# Designing a minibinder against a DUF4258 domain-containing protein

The target is a DUF4258 domain-containing protein from Bacillota.

Target sequence: MWLENGTDTAGLNHIITEHADDFLNKGITQEQIPDYVMNALENGKIVGYQGRGTGRPIYEFTYNGEIHKVAITVGNNGFIVGANPK

Starting binder: MEEAYRQLEEIIENSPNLETATRRFEAWLDRAAEEYAGGLSPAVMRKFLRLNFKLGWRHHLRKRAAQQ

Predicted structure:
């Protein structure tokens, strides 16, 4: 498995700093982000990749009865590094 | 947040089984959420740290299985 190192500047504060408005525009509050990301990883399927190189995997999943997409990076220790809604 | 991840990784790496890892995680969780929440509520931070504990332990198990 070739995941990014989890010691980068990452995690919930990074996700909020970079993307809170993006999530809110999709109807997902800051309080909901952990559950949203968990659902994507547990129940979603990878439908594409975002960005340069191999890219950030994009997960498609059902959340609150609707189809959602979110790109998620997991570090080499399994921890969430970053996420942005699609 | 870097320090929270380092502490969590240490709990996972040094625990012999899930039962021990969970006990150590739960004993650590409230302090970590208060200390590292920043501008977020500790409740939201706890939820996020629980997610990372679950994912980190699964990664830990997959890593060990791949070494066999």
């Amino acid at each position: 498995m070739w995941l990014e190192n989890g010691t980068d500047t990452a995690g919930l504060n990074h996700i909020i700093t970079e993307h809170a408005d993006d999530f809110l525009n999709k109807g997902i509050t800051q309080e909901q982000i952990p559950d949203y990301v968990m659902n994507a990883l547990e129940n979603g399927k990878i439908v594409g990749y975002q960005g340069r190189g191999t890219g950030r995997p994009i997960y498609e999943f059902t959340y609150n009865g609707e189809i959602h997409k979110v790109a998620i990076t997991v570090g080499n220790n399994g921890f969430i590094v970053g996420a942005n809604p699609k | 947040m870097e320090e929270a991840y380092r502490q969590l990784e240490e709990i996972i790496e040094n625990s012999p089984n899930l039962e021990t890892a969970t006990r150590r995680f739960e004993a650590w969780l409230d302090r970590a959420a208060e200390e590292y929440a920043g501008g977020l509520s500790p409740a939201v931070m706890r939820k996020f740290l629980r997610l990372n504990f679950k994912l980190g332990w699964r990664h830990h198990l997959r890593k060990r299985a791949a070494q066999q």

Nothing here is measured: every structure and every effect on binding is a computed prediction.

## The binder's helices and the loop before helix 3

Problem: Step 1 makes the changes M1F/E9N/K47D/N52Q in the starting binder, the first parent sequence. Met1 touches target Gly11, Glu9 meets target Asn77 and Phe79, and Lys47 lies against target Pro34 while forming a salt bridge with Asp35. Binder Asn52 touches target Phe79 and hydrogen-bonds to the target's Ile80 backbone. Would these changes be expected to raise or lower binding?

Solution: Lower it, by the prediction, so the parent stays. Binder Gln52 keeps the hydrogen bond, but Asp47 loses the salt bridge, Asn9 leaves target Asn77, and Phe1 only grazes target Thr9. A negative charge beside target Asp35 is a plausible cost, though no change is tested alone.

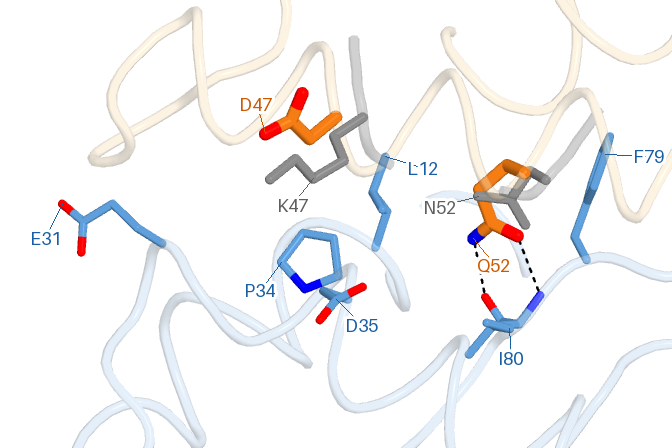
N52Q/K47D, with old side chains gray, new ones orange, and target Leu12, Glu31, Pro34, Asp35, Phe79 and Ile80 blue. Each close-up shows one of several predicted models, with close polar atoms joined by dashes; some don't hold up in repeat predictions, and the text doesn't count them.

Problem: Step 2 tries V44N/G56T. In binder helix 3, Val44 rests against target Glu31 and Pro34, while Gly56 skims target Asn77, Gly78 and Phe79. Is the variant better, worse or tied?

Solution: Far worse in the prediction, and it is dropped. The binder cannot be placed reliably, so contacts offer no explanation. Threonine may crowd a spot where glycine fits.

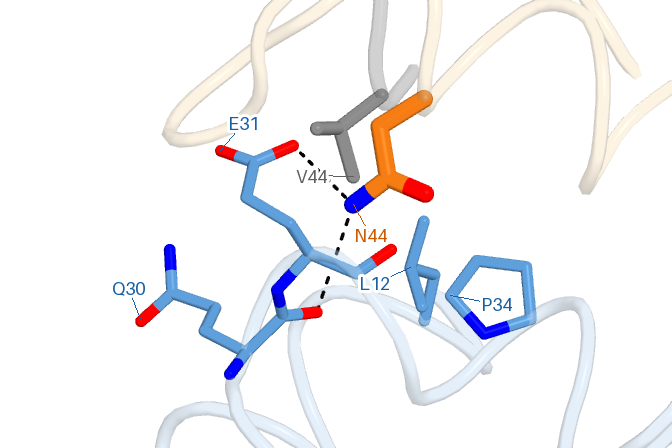
V44N near target Leu12, Gln30, Glu31 and Pro34.

Problem: Step 3 is L40V, in the binder loop before helix 3, where Leu40 contacts target Leu12 and Ile16. If the parent sequence acquires it, which way would binding move?

Solution: Upward, as modelled, and L40V is carried forward. Val40 keeps target Leu12, and the backbone of binder Tyr36 gains a hydrogen bond to target Asn13. The shorter hydrophobic side chain may let the loop settle more comfortably.

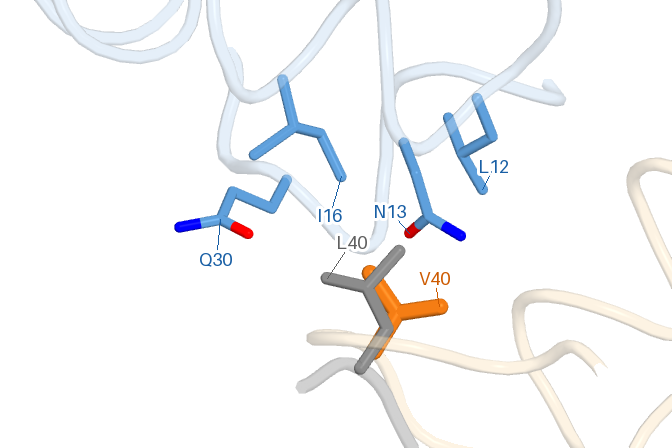
L40V near target Leu12, Asn13, Ile16 and Gln30.

Problem: Step 4 introduces Y5L/L55M. Tyr5, in binder helix 1, touches target Gly11 and Phe79 and hydrogen-bonds to the target's Ile80 backbone. Leu55, in helix 3, meets target Leu41 and Ile80. Is binding predicted to drop?

Solution: Yes, it is predicted to drop, and the parent stays. Leu5 retains only target Phe79, and Met55 only target Leu41. Both lose target Ile80, and leucine has no hydroxyl for the hydrogen bond, so either change could contribute.

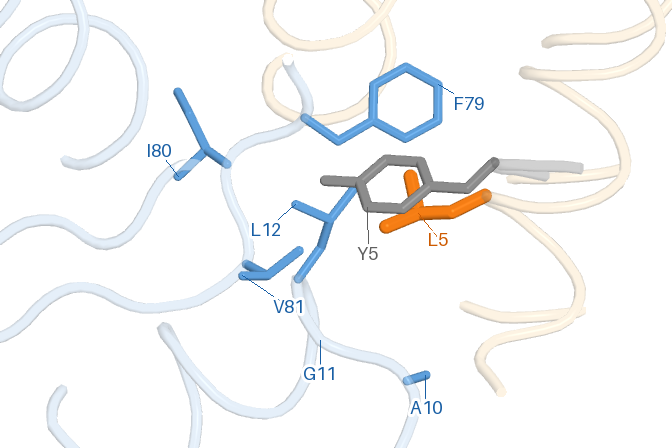
Y5L near target Gly11, Leu12, Phe79 and Ile80.

Problem: Step 5 is A37G, at a binder loop alanine that just brushes target Asn13. Does it impair binding?

Solution: No, predicted binding stays about the same, and the parent is retained. The Gly37 backbone hydrogen-bonds to target Asn13, but glycine's added flexibility may offset that gain.

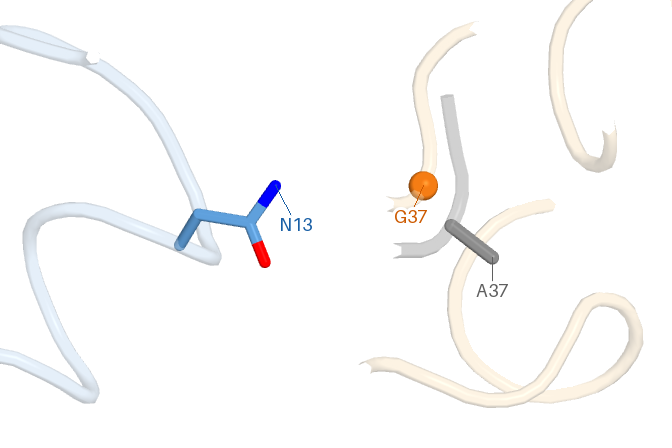
A37G near target Asn13.

## The hydrophobic surface around target Pro34 and Phe79

Problem: Step 6 makes E2D/L8M/E9H/F48Y. In binder helix 1, Glu2 grazes target Asn5 and Thr9, while Leu8 and Glu9 touch target Phe79. Phe48, in helix 3, sits among target Gly11, Leu12, Pro34 and Ile80. Should binding rise or fall relative to the parent sequence?

Solution: It is expected to fall, so none of these is kept. Met8 and His9 still reach target Phe79, but Tyr48 trades target Gly11 and Ile80 for Ile15 and Ile16. Its hydroxyl may suit this nonpolar site poorly, though the other changes could also matter.

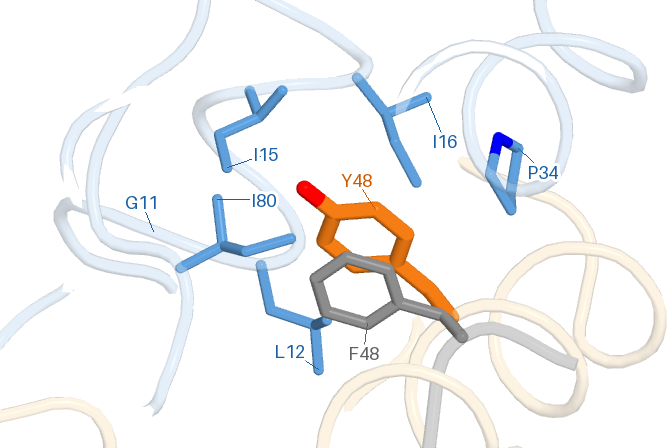
F48Y among target Gly11, Leu12, Ile15, Ile16, Pro34 and Ile80.

Problem: Step 7 tries Y36K/V44L/L51F/N52R. The backbone of Tyr36, in binder helix 2, bonds to target Asn13. Val44 touches target Glu31 and Pro34, Leu51 target Met38, and Asn52 target Phe79 and the Ile80 backbone. Which tag fits: better, worse or tie?

Solution: Worse, by a large predicted margin, and the parent stands. No dependable complex emerges to explain why. Three larger side chains on the contact face of helix 3 may prevent a close fit.

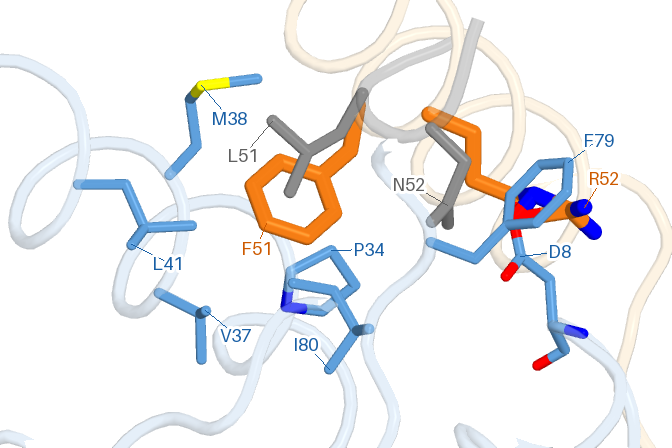
L51F/N52R near target Pro34, Val37, Met38, Leu41, Phe79 and Ile80.

Problem: Step 8 is I12F/V44N. Binder Ile12, in helix 1, leans on target Phe79, and binder Val44 on target Glu31 and Pro34. In which direction would binding move?

Solution: Downward, as computed, so both are discarded. Phe12 keeps target Phe79, but binder Glu9 loses it. Asn44 adds target Leu12 and a hydrogen bond to the target's Gln30 backbone, which may not repay the cost of burying a polar group. Since the binder still docks with V44N, suspicion for the larger loss in step 2 shifts toward G56T, although the parents differ.

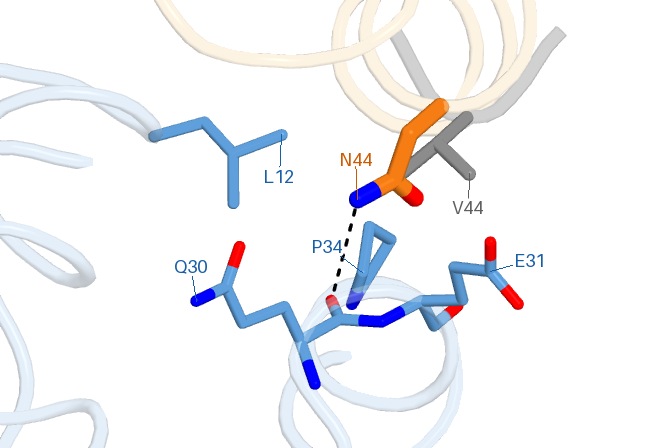
V44N beside target Leu12, Gln30, Glu31 and Pro34.

Problem: Step 9 introduces F48M/L55Y. Binder Phe48 contacts target Gly11, Leu12, Pro34 and Ile80, and binder Leu55 contacts target Leu41 and Ile80. Is a drop in binding predicted?

Solution: Yes, a drop is predicted, leaving the parent unchanged. Tyr55 adds a hydrogen bond to target Glu42, but Met48, like Tyr48 earlier, loses target Gly11 and Ile80. This suggests that position 48 needs a ring that reaches target Ile80.

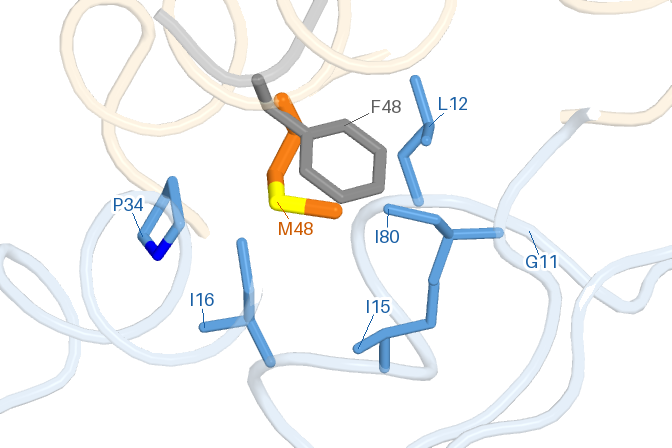
F48M among target Gly11, Leu12, Ile15, Ile16, Pro34 and Ile80.

Problem: Step 10 makes E2M/L8F/V44Y/N52M. Binder Glu2 skims target Asn5 and Thr9, Leu8 meets target Phe79, Val44 meets target Glu31 and Pro34, and Asn52 engages target Phe79 and the Ile80 backbone. Does this set impair binding?

Solution: Yes, predicted binding is severely impaired, and the set is dropped. Without a trustworthy placement, there are no contacts to read. Tyrosine may be too bulky at 44, and methionine cannot replace the hydrogen bonding of asparagine at 52.

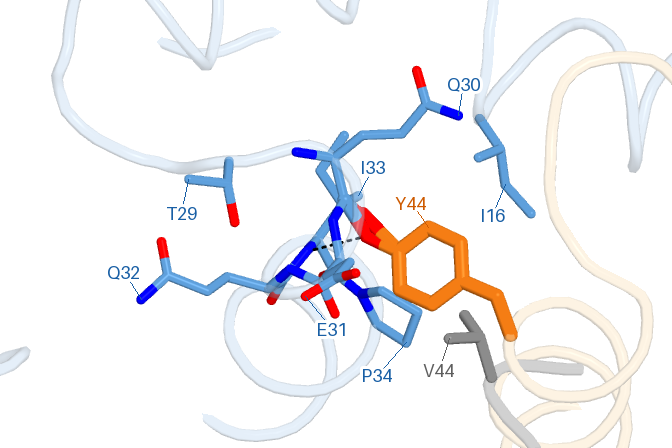
V44Y near target Ile16, Gln30, Glu31 and Pro34.

## The rim and center of the interface

Problem: Step 11 is G39S/K54R. Binder loop residue Gly39 lightly touches target Asn13 and Gln30, and Lys54, in helix 3, forms a salt bridge with target Glu42. Would the pair be expected to raise or lower binding?

Solution: Raise it, by the prediction, and both join the parent sequence. Arg54 keeps the bridge and adds target Met38, while Ser39 only grazes the target. Binder Glu2 and Tyr5 also gain contacts around target Leu12. Arginine's longer reach may help, but its share is not isolated.

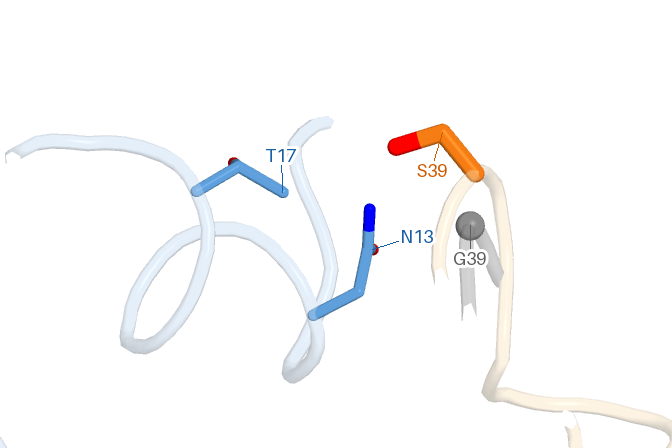
G39S near target Asn13 and Thr17.

Problem: Step 12 tries M1P/L8G. Met1, at the binder's tip, now has no lasting target contact, while Leu8 rests on target Phe79. Better, worse or tie?

Solution: Much worse, as modelled, so the parent stays. Neither new residue holds a contact, and binder Tyr5 loses target Leu12 and Ile15. Glycine removes a hydrophobic side chain and probably loosens helix 1, though proline may contribute too.

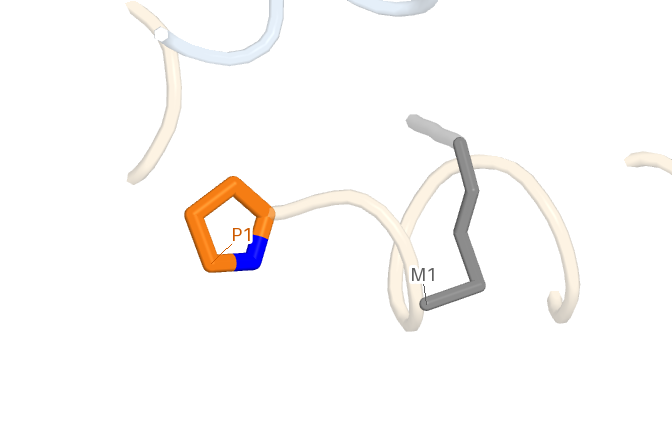
M1P, with the old binder laid onto the new pose and no target residue close enough to draw.

Problem: Step 13 makes E2A/A27R/F48W/H59V. Binder Glu2 now touches target Gly11 and Leu12, bonding to the latter's backbone, while Ala27, in helix 2, has no stable contact. Phe48 meets target Leu12, Ile15, Ile16 and Ile80. His59, in helix 3, touches target Asn77 and Gly78 and bonds to the Asn76 backbone. Where would binding move?

Solution: Upward, in the prediction, and all four are carried forward. Trp48 spans target Gly11, Leu12, Ile15, Pro34, Val37 and Ile80. Ala2 and Val59 lose their predecessors' hydrogen bonds, and Arg27 stays out of contact. The larger ring plausibly fills the hydrophobic site better, but the credit belongs to the set.

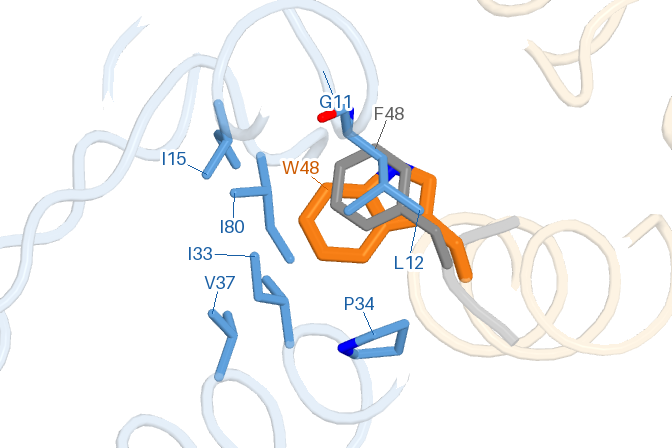
F48W among target Gly11, Leu12, Ile15, Pro34, Val37 and Ile80.

Problem: Step 14 introduces Y36A. Binder Tyr36 hydrogen-bonds through its backbone to target Asn13. Is binding predicted to drop?

Solution: No, it is predicted to stay roughly level, and the parent keeps Tyr36. Ala36 makes the same backbone bond, which likely explains why the ring is dispensable.

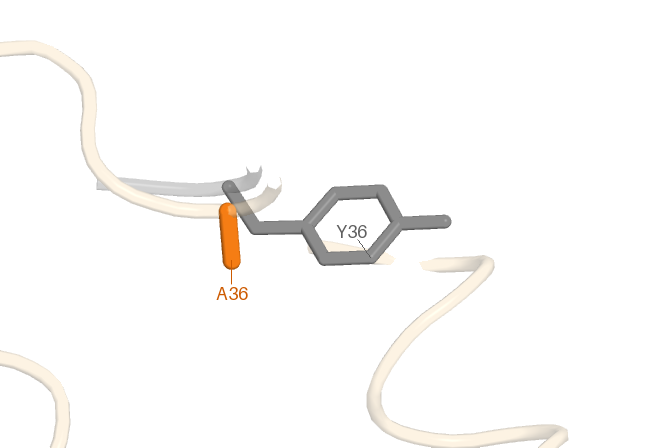
Y36A, with no target residue near enough to draw.

Problem: Step 15 is M45P. Met45, early in binder helix 3, lies against target Leu12. Does the change impair binding?

Solution: Yes, modelled binding suffers greatly, and Met45 stays. No reliable bound arrangement is found. Proline lacks both methionine's reach and a backbone amide hydrogen, so it may cost the contact and distort the helix.

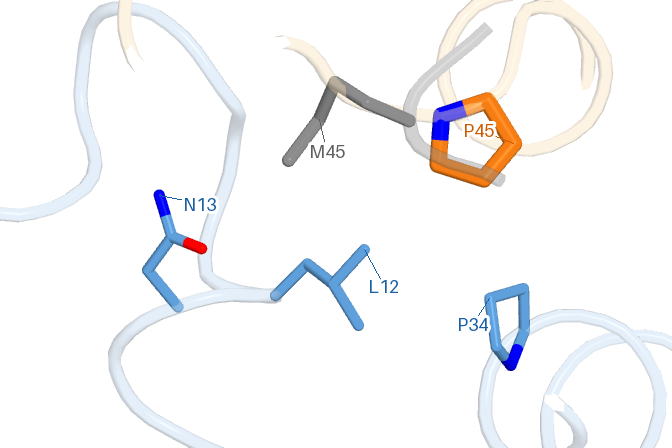
M45P near target Leu12, Asn13 and Pro34.

Problem: Step 16 makes A37G/K47R/W48F/G56A. Binder Ala37 brushes target Asn13, and Lys47 touches target Pro34 and pairs with Asp35. Trp48 fills the site lined by target Leu12, Ile15, Val37 and Ile80, while Gly56 skims target Asn77 through Phe79. Would binding be expected to rise or fall?

Solution: It is expected to fall sharply, so the parent stays. Arg47 keeps the salt bridge, but Phe48 loses target Ile15 and Val37. Ala56 presses on target Phe79, which binder Ile12 no longer reaches. A37G alone is about neutral in step 5, so the smaller ring and crowding at 56 are likelier causes.

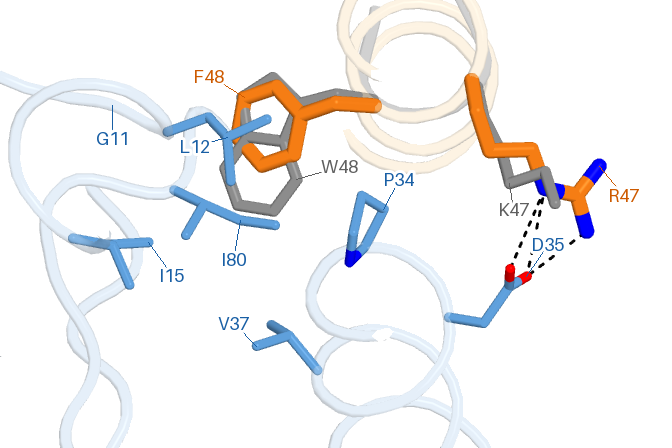
W48F/K47R near target Leu12, Ile15, Pro34, Asp35, Val37 and Ile80.

## The whole interface

The best design comes from step 13 and carries E2A/A27R/G39S/L40V/F48W/K54R/H59V. It is predicted to bind far better than the start, with a confidently modelled interface.

Final binder: MAEAYRQLEEIIENSPNLETATRRFERWLDRAAEEYAGSVSPAVMRKWLRLNFRLGWRVHLRKRAAQQ

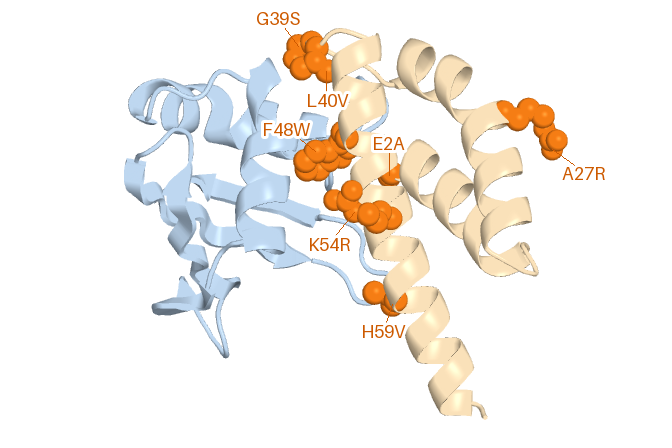
The final complex, with the target pale blue, the binder pale orange and side chains that differ from the start as orange spheres.

The predictions favor a large aromatic side chain at binder position 48, with tryptophan reaching from target Leu12 and Ile15 to Val37 and Ile80. Around it they favor hydrophobic Val44, Met45, Leu51 and Leu55. Binder Tyr5, Leu8 and Ile12 cover target Phe79, while Tyr5 and Asn52 supply hydrogen bonds to the target's Ile80 backbone.

At the rim, the favored designs have positive charges at binder positions 47 and 54, facing target Asp35 and Glu42. They also have a compact valine at 40, the only gain traced to a single change. Positions 36 and 37 tolerate smaller residues.

The predictions argue against proline at 45. Less certainly, because these changes come in groups, they disfavor glycine at 8, an acid at 47, polar or bulkier residues at 44, tyrosine or methionine at 48, anything larger than glycine at 56, and losing the hydrogen-bonding side chains at 5 and 52.